Designing a minibinder against a bacterial DUF985 protein

How does a small protein grip a surface made of strands, loops and a bit of helix, where prolines and aromatic rings lie among exposed backbone groups? The rings invite nonpolar contact, while the backbone needs hydrogen bonds from either water or a partner. That is the problem posed by this site on a bacterial DUF985 domain-containing protein.

The target sequence: MTAKELIETLQLLPHPEGGWYRETYRSAETMTNKKGVQRNVCTAIYFMLEGKDKSHFHRIESDEIWFFHSGEPLKIVMIEDGQLRTVLLGNKISNREMLQFTVPARTWFAAKIKTGNGFSLVSCTVAPGFDFADFELAEREKLTNEFSELKEVIRELTTD

The starting binder, 63 residues long: RLRAYLKLENEERAKEVGEKMKKIVEEEGIDAEVHVHGNIALLVFEHPERKRVVELVKYFKNQ

The two are predicted to dock like this:
Amino acid sequence: MTAKELIETLQLLPHPEGGWYRETYRSAETMTNKKGVQRNVCTAIYFMLEGKDKSHFHRIESDEIWFFHSGEPLKIVMIEDGQLRTVLLGNKISNREMLQFTVPARTWFAAKIKTGNGFSLVSCTVAPGFDFADFELAEREKLTNEFSELKEVIRELTTD
Amino acid sequence: RLRAYLKLENEERAKEVGEKMKKIVEEEGIDAEVHVHGNIALLVFEHPERKRVVELVKYFKNQ
């Protein structure tokens, strides 16, 4: 299937971070998170990048698990303790590609297709569940000022 | 494709703003798509529309 066929078949919409998504699950049960805010217990989405699309640097208040389904290997880029950490999602386990990876809460992270071609289709789960009130899309200048040594990566993976 | 967004106080407000943005985009012939996700109104557009889209976002941000 092509990226266009996947977008149509899975009814994917543009995401503010970049790429394409659709929420497939939102638990009816709720809980109170660490900040005292009520959230659904869990949410899940399809997420897809194509070609040179970026999931631009962002963070949320909950842990987020990424599950690789198909396509080109997907690179997740994180800022941890002021340093870059990169993991590779894919199905070639012998090539150190991971089938799933958990991004910890409040970690600045981004993603791109390793090859810059084709598509990468994943699912993401968020628990406590996702709400756009928790969503922070990085501002290039602010993030660069905080992590000046990462200027080039930040420039590549921010929207401005 | 470029993106601009506005975070609103709640989903009801985001839906209201999204509908108003969609109407303005259609009436003024701005080549942009308007999407609403939770409390976010998102515009997706190409580079020639950047100035008009940024002005539209600023207009609603200052409301």
């Amino acid at each position: 299937m092509t990226a266009k066929e996947l977008i149509e078949t899975l009814q994917l919409l543009p995401h503010p971070e970049g790429g394409w998504y659709r929420e497939t699950y939102r638990s009816a049960e709720t809980m109170t998170n660490k900040k005292g805010v009520q959230r659904n217990v869990c949410t899940a989405i399809y997420f897809m990048l194509e070609g040179k699309d970026k999931s631009h640097f962002h963070r949320i208040e909950s842990d987020e698990i990424w599950f690789f389904h198909s396509g080109e290997p997907l690179k997740i880029v994180m800022i941890e303790d002021g340093q870059l950490r990169t993991v590779l999602l894919g199905n070639k386990i012998s090539n150190r590609e991971m089938l799933q990876f958990t991004v910890p809460a409040r970690t600045w992270f981004a993603a791109k297709i390793k090859t810059g071609n084709g598509f990468s289709l994943v699912s993401c789960t968020v628990a406590p569940g996702f709400d756009f009130a928790d969503f922070e899309l990085a501002e290039r200048e602010k993030l660069t000022n905080e992590f000046s040594e990462l200027k080039e990566v930040i420039r590549e993976l921010t929207t401005d | 494709r470029l993106r601009a967004y506005l975070k609103l106080e709640n989903e009801e407000r985001a839906k209201e703003v999204g509908e108003k943005m969609k109407k303005i985009v259609e009436e003024e012939g701005i080549d942009a798509e308007v999407h609403v996700h939770g409390n976010i109104a998102l515009l997706v557009f190409e580079h020639p529309e950047r100035k008009r889209v940024v002005e539209l976002v600023k207009y609603f941000k200052n409301q």

The binder meets the site with three strands. Each step mutates the best design so far, called the reference. All structures and binding changes here are computed, and none has been checked by measurement.

We begin with Asn39Met, in a binder loop where asparagine just grazes the target's Phe132 and Ala133. Here the mutation is predicted to keep binding steady, so it is not adopted. Methionine rests more fully against both residues, but that contact apparently adds little.

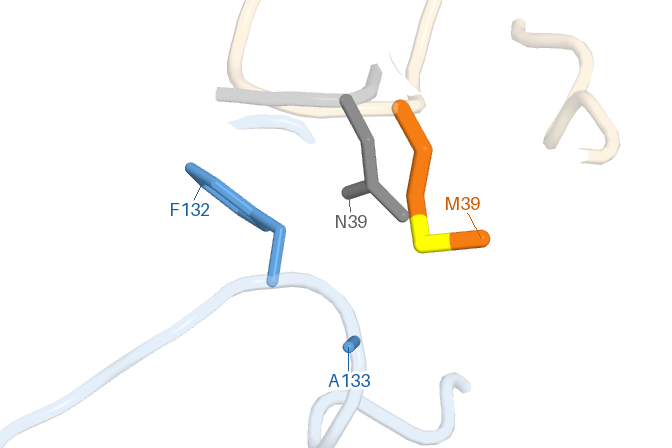
Asn39Met beside target Phe132 and Ala133, with the old side chain gray, the new one orange and target residues blue. Here and below, any dashes link polar atoms that lie close in one sampled model; the text counts only contacts that most of the models share.

Arg3Tyr/Leu42Glu alters the first and third strands. Arg3 hydrogen-bonds to the target backbone at His15 and Gly19 and touches Gly18, while Leu42 lies against target Pro14 and Pro16. The predicted effect is to reduce binding, and no reliable pose emerges. A charge against the prolines may be costly, though either mutation could be responsible.

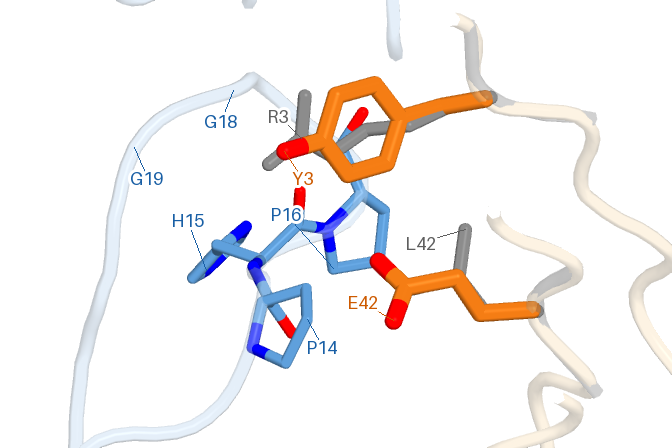
Arg3Tyr/Leu42Glu overlaid on the reference pose, near target Pro14, His15, Pro16 and Gly19.

Arg3Met/His35Asn replaces the same arginine along with a second-strand histidine that touches target Pro14. This binder is expected to hold less tightly than the reference. Its placement is uncertain, but methionine cannot reproduce arginine's hydrogen bonds, and asparagine offers the proline less surface.

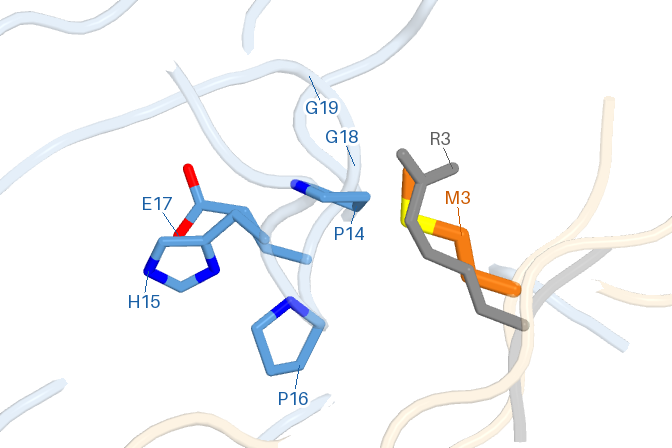
Arg3Met beside the target stretch from Pro14 to Gly19.

Arg3Ser/Leu42Met again changes the backbone-binding arginine and the leucine over the target's prolines. The modelled interaction is essentially undisturbed, and the reference stays. Ser3 only brushes target Pro16, while Met42 spans Pro14, His15 and Pro16. Arginine is thus replaceable in this pairing, perhaps because methionine compensates.

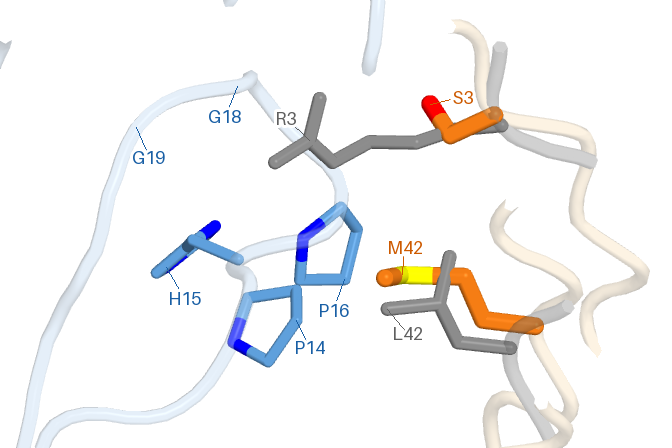
Arg3Ser/Leu42Met with target Pro14, His15, Pro16, Gly18 and Gly19.

His35Tyr changes only the second-strand ring that meets target Pro14. Here the mutation raises predicted binding and joins the reference. Tyrosine keeps the proline contact and also reaches target Leu13, so the larger ring probably covers more nonpolar surface.

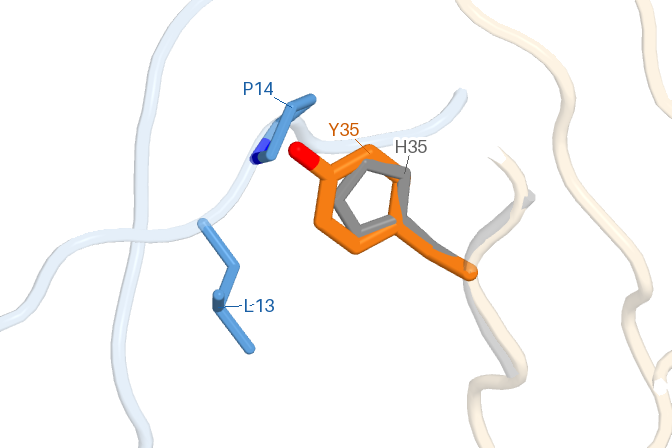
His35Tyr beside target Leu13 and Pro14.

Arg3Glu/Ile40Val reverses the charge facing the target backbone and shortens a third-strand isoleucine that rests on target Phe132. The computed effect is a large reduction in binding, with no dependable pose. Glutamate cannot donate arginine's hydrogen bonds and valine has less reach, but this step cannot separate the two.

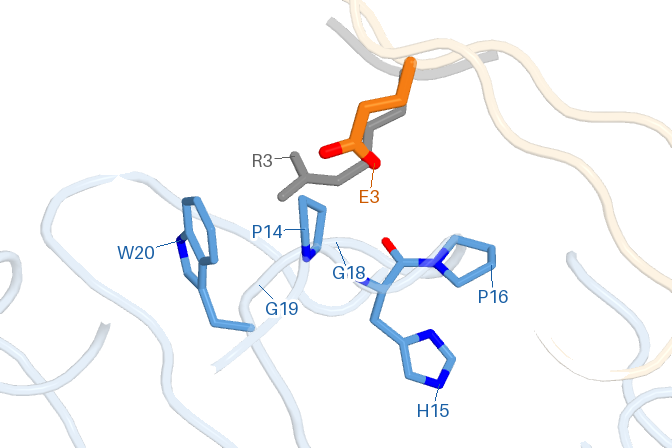
Arg3Glu overlaid on the reference pose, near target His15, Gly18, Gly19 and Trp20.

Next comes His37Gln/Leu42Ile. On the second strand, His37 contacts target Leu13, Pro16, Tyr21 and Phe132, hydrogen-bonding to Tyr21 and the Pro14 backbone. Binder Leu42 covers the two prolines. The variant is expected to bind less avidly than the reference. Without a trustworthy pose, poorer fit against these largely nonpolar residues is only a guess.

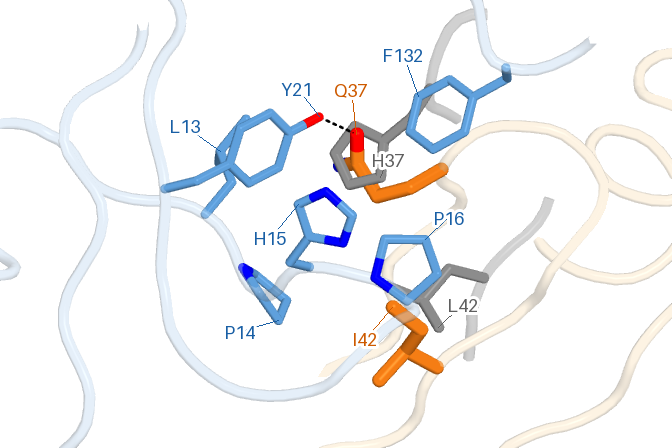
His37Gln/Leu42Ile among target Leu13, Pro14, Pro16, Tyr21 and Phe132.

Arg3Leu/His37Ser replaces both the arginine at the target backbone and the histidine bonded to target Tyr21. The predicted interaction is severely undermined, and the binder has no clear placement. Giving up hydrogen bonds at one position and bulk at the other may be too much together.

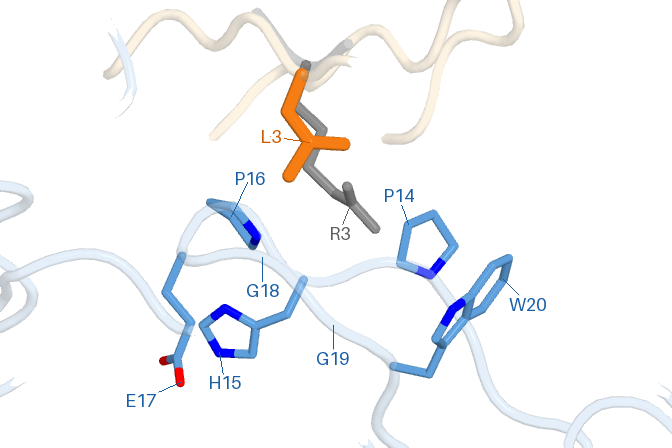
Arg3Leu beside the target stretch from Pro14 to Trp20.

Leu42Pro swaps out the third-strand leucine lying on target Pro14 and Pro16. Here the mutation lowers predicted binding and leaves the pose unresolved. Proline has a short reach and lacks a backbone NH, so it may both lose contact and distort the strand.

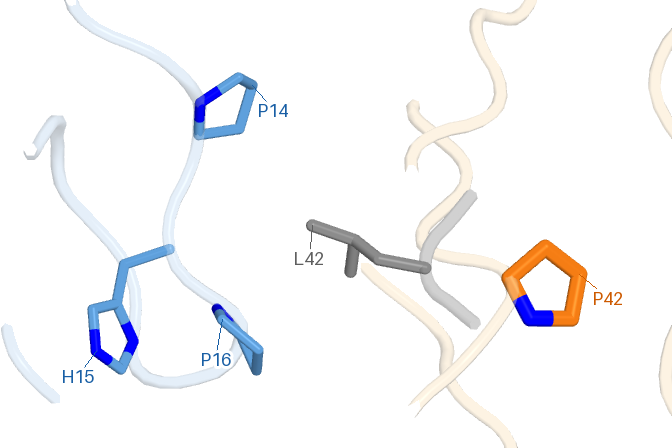
Leu42Pro facing target Pro14, His15 and Pro16.

Lys7Leu/His37Leu makes two polar positions nonpolar. First-strand Lys7 hydrogen-bonds to the target backbone at Phe132, Ala133 and Phe135, and His37 bonds to target Pro14 and Tyr21. The predicted effect is to improve binding, and both mutations are kept. Leu7 lies against target Phe132 and Ala133, and Leu37 against target Leu13 and Tyr21. Binder Asn39 gains a hydrogen bond to target Asp131, and Ile40 reaches target Pro16. Leucine sheds water more cheaply than lysine or histidine, which may outweigh the lost bonds, though neither mutation can be credited alone.

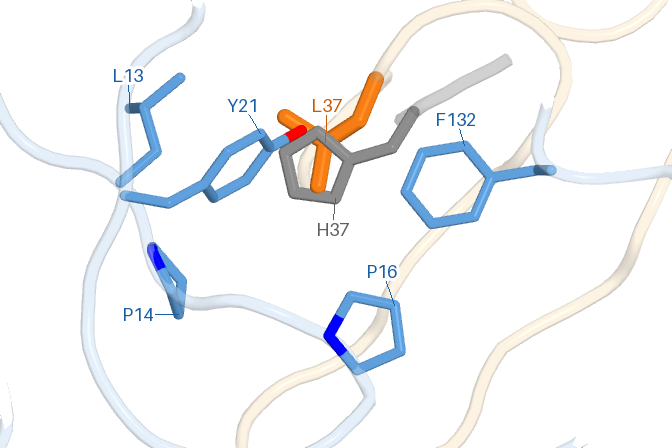
His37Leu among target Leu13, Pro14, Pro16, Tyr21 and Phe132.

Leu37Lys puts a charge where the new leucine meets target Leu13 and Tyr21. This binder is expected to hold far less tightly than the reference. No convincing pose is found, and the likely problem is burying an ammonium group among nonpolar neighbors.

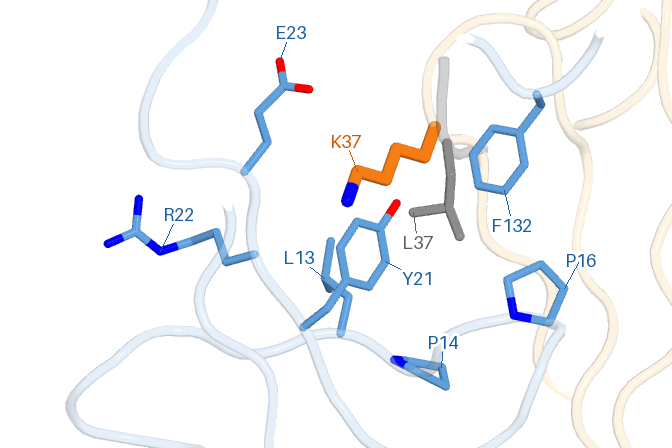
Leu37Lys overlaid on the reference pose, near target Leu13, Tyr21, Glu23 and Phe132.

Leu7Met/Leu37Phe exchanges the leucine on target Phe132 and Ala133 and the one on target Leu13 and Tyr21. The modelled interaction is greatly weakened, with no settled pose. Both replacements are nonpolar, which suggests that shape matters too. The phenyl ring may crowd its neighbors, although methionine could share the blame.

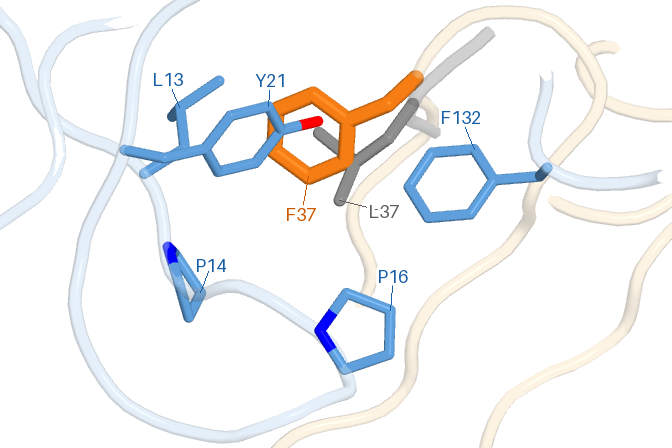
Leu37Phe overlaid on the reference pose, near target Leu13, Tyr21 and Phe132.

Arg3Glu now appears alone, replacing an arginine that bonds to the target's His15 and Gly19 backbone and touches Pro16 and Gly18. Here the mutation sharply lowers predicted binding, even with binder Ile40 intact. The pose is uncertain, but a carboxylate would plausibly repel the carbonyl oxygens that arginine engages.

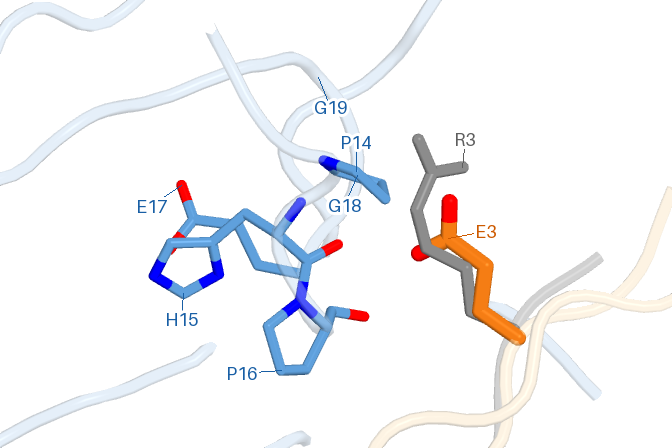
Arg3Glu overlaid on the reference pose, near target His15, Glu17, Gly18 and Gly19.

Val44Arg lengthens a third-strand side chain that touches target Pro14. The predicted interaction is reinforced, making this the new reference. Arg44 retains Pro14 and reaches target Trp20, whose ring may suit a long, positively charged neighbor. Meanwhile, binder Arg3 trades target Pro16 for Pro14, and Leu37 loses touch with target Tyr21.

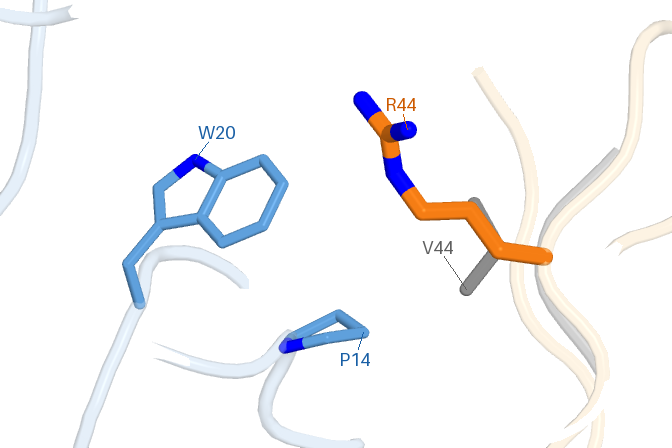
Val44Arg beside target Pro14 and Trp20.

Leu7Tyr/Arg44Pro changes the leucine on target Phe132 and Ala133 and the arginine on target Pro14 and Trp20. The computed effect is a steep drop in binding, without a credible pose. Proline could disrupt the strand and forfeit the tryptophan contact, while tyrosine may be too bulky.

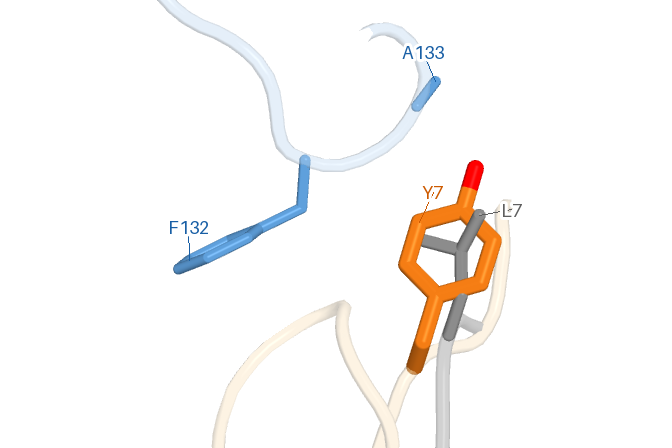
Leu7Tyr overlaid on the reference pose, beside target Phe132 and Ala133.

Leu37Met puts a more flexible chain where leucine now touches only target Leu13. This binder is expected to bind about as avidly as the reference, so leucine stays. Methionine reaches both Leu13 and Tyr21 on the target, and its similar size and nonpolar character probably explain the tolerance.

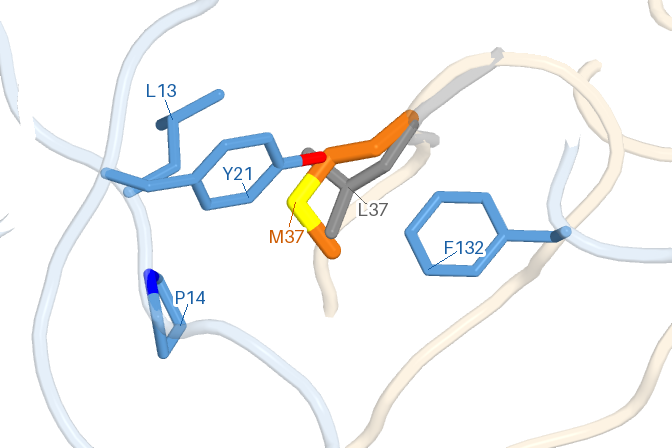
Leu37Met among target Leu13, Pro14, Tyr21 and Phe132.

Val36Ile/Ala41Val enlarges residues on the second and third strands, neither in lasting contact with the target. The modelled interaction is strengthened, and both mutations are carried forward. The new side chains make no steady target contact either, although binder Leu42 now also meets target His15. Direct contacts explain little here, but fuller packing within the binder might steady its strands.

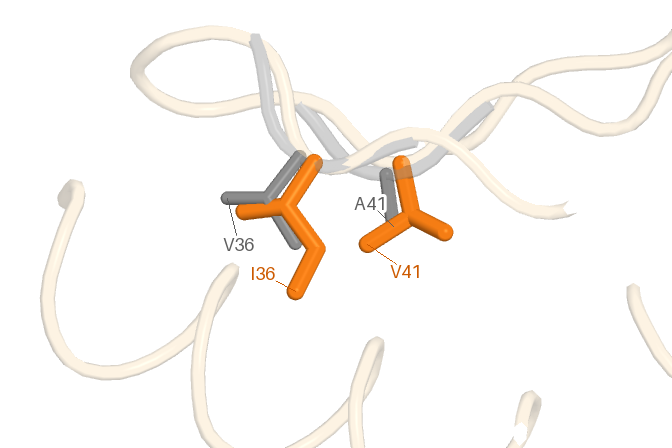
Val36Ile/Ala41Val, with no target residue close enough to draw.

Leu37His/Leu42Phe restores histidine where leucine touches target Leu13, and replaces the leucine over target Pro14, His15 and Pro16. Here the pair greatly lowers predicted binding. His37 hydrogen-bonds to target Tyr21, and Phe42 keeps leucine's partners. However, binder Arg3 loses its bond to target Gly19 and shifts from Pro14 to Pro16, while binder Tyr5 moves from target Pro16 to Leu137. The rings may nudge the whole interface into a poorer fit.

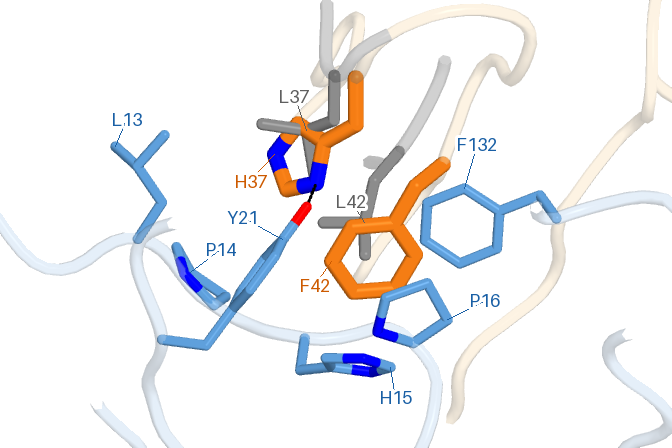
Leu37His/Leu42Phe among target Leu13, Pro14, His15, Pro16, Tyr21 and Phe132.

The best design overall carries Lys7Leu/His35Tyr/Val36Ile/His37Leu/Ala41Val/Val44Arg. It is predicted to bind far better than the start, with a confidently modelled interface.

Its sequence: RLRAYLLLENEERAKEVGEKMKKIVEEEGIDAEVYILGNIVLLRFEHPERKRVVELVKYFKNQ

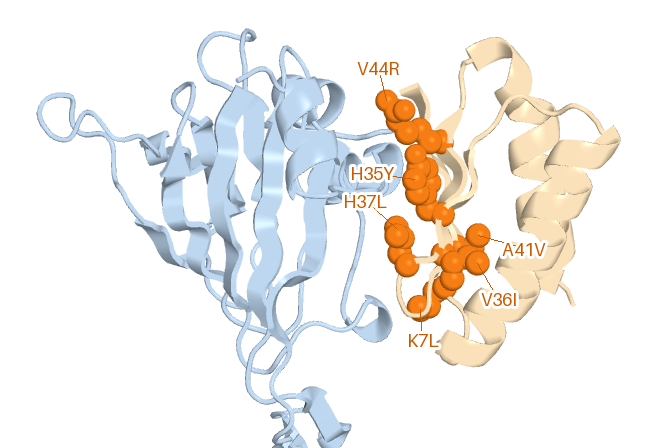
The final complex, with the target pale blue, the binder pale orange and side chains that differ from the start as orange spheres.

For this target, the predictions favor closely fitted nonpolar side chains accompanied by a few polar contacts. Around target Leu13 to Pro16, that means binder Tyr35, leucine or methionine at 37, and leucine at 42, with Arg44 extending to target Trp20. Binder Leu7 and Ile40 cover target Phe132, and Tyr5 bridges target Pro16 and Phe135. Hydrogen bonds run from binder Arg3 to the target backbone and from Asn39 to target Asp131. Slightly larger nonpolar residues at binder positions 36 and 41 appear to help as a pair.

The predictions argue against glutamate at binder position 3, lysine at 37 and proline at 42. Proline at 44 and aromatic rings at 7, 37 or 42 also look risky, though that evidence comes only from paired mutations.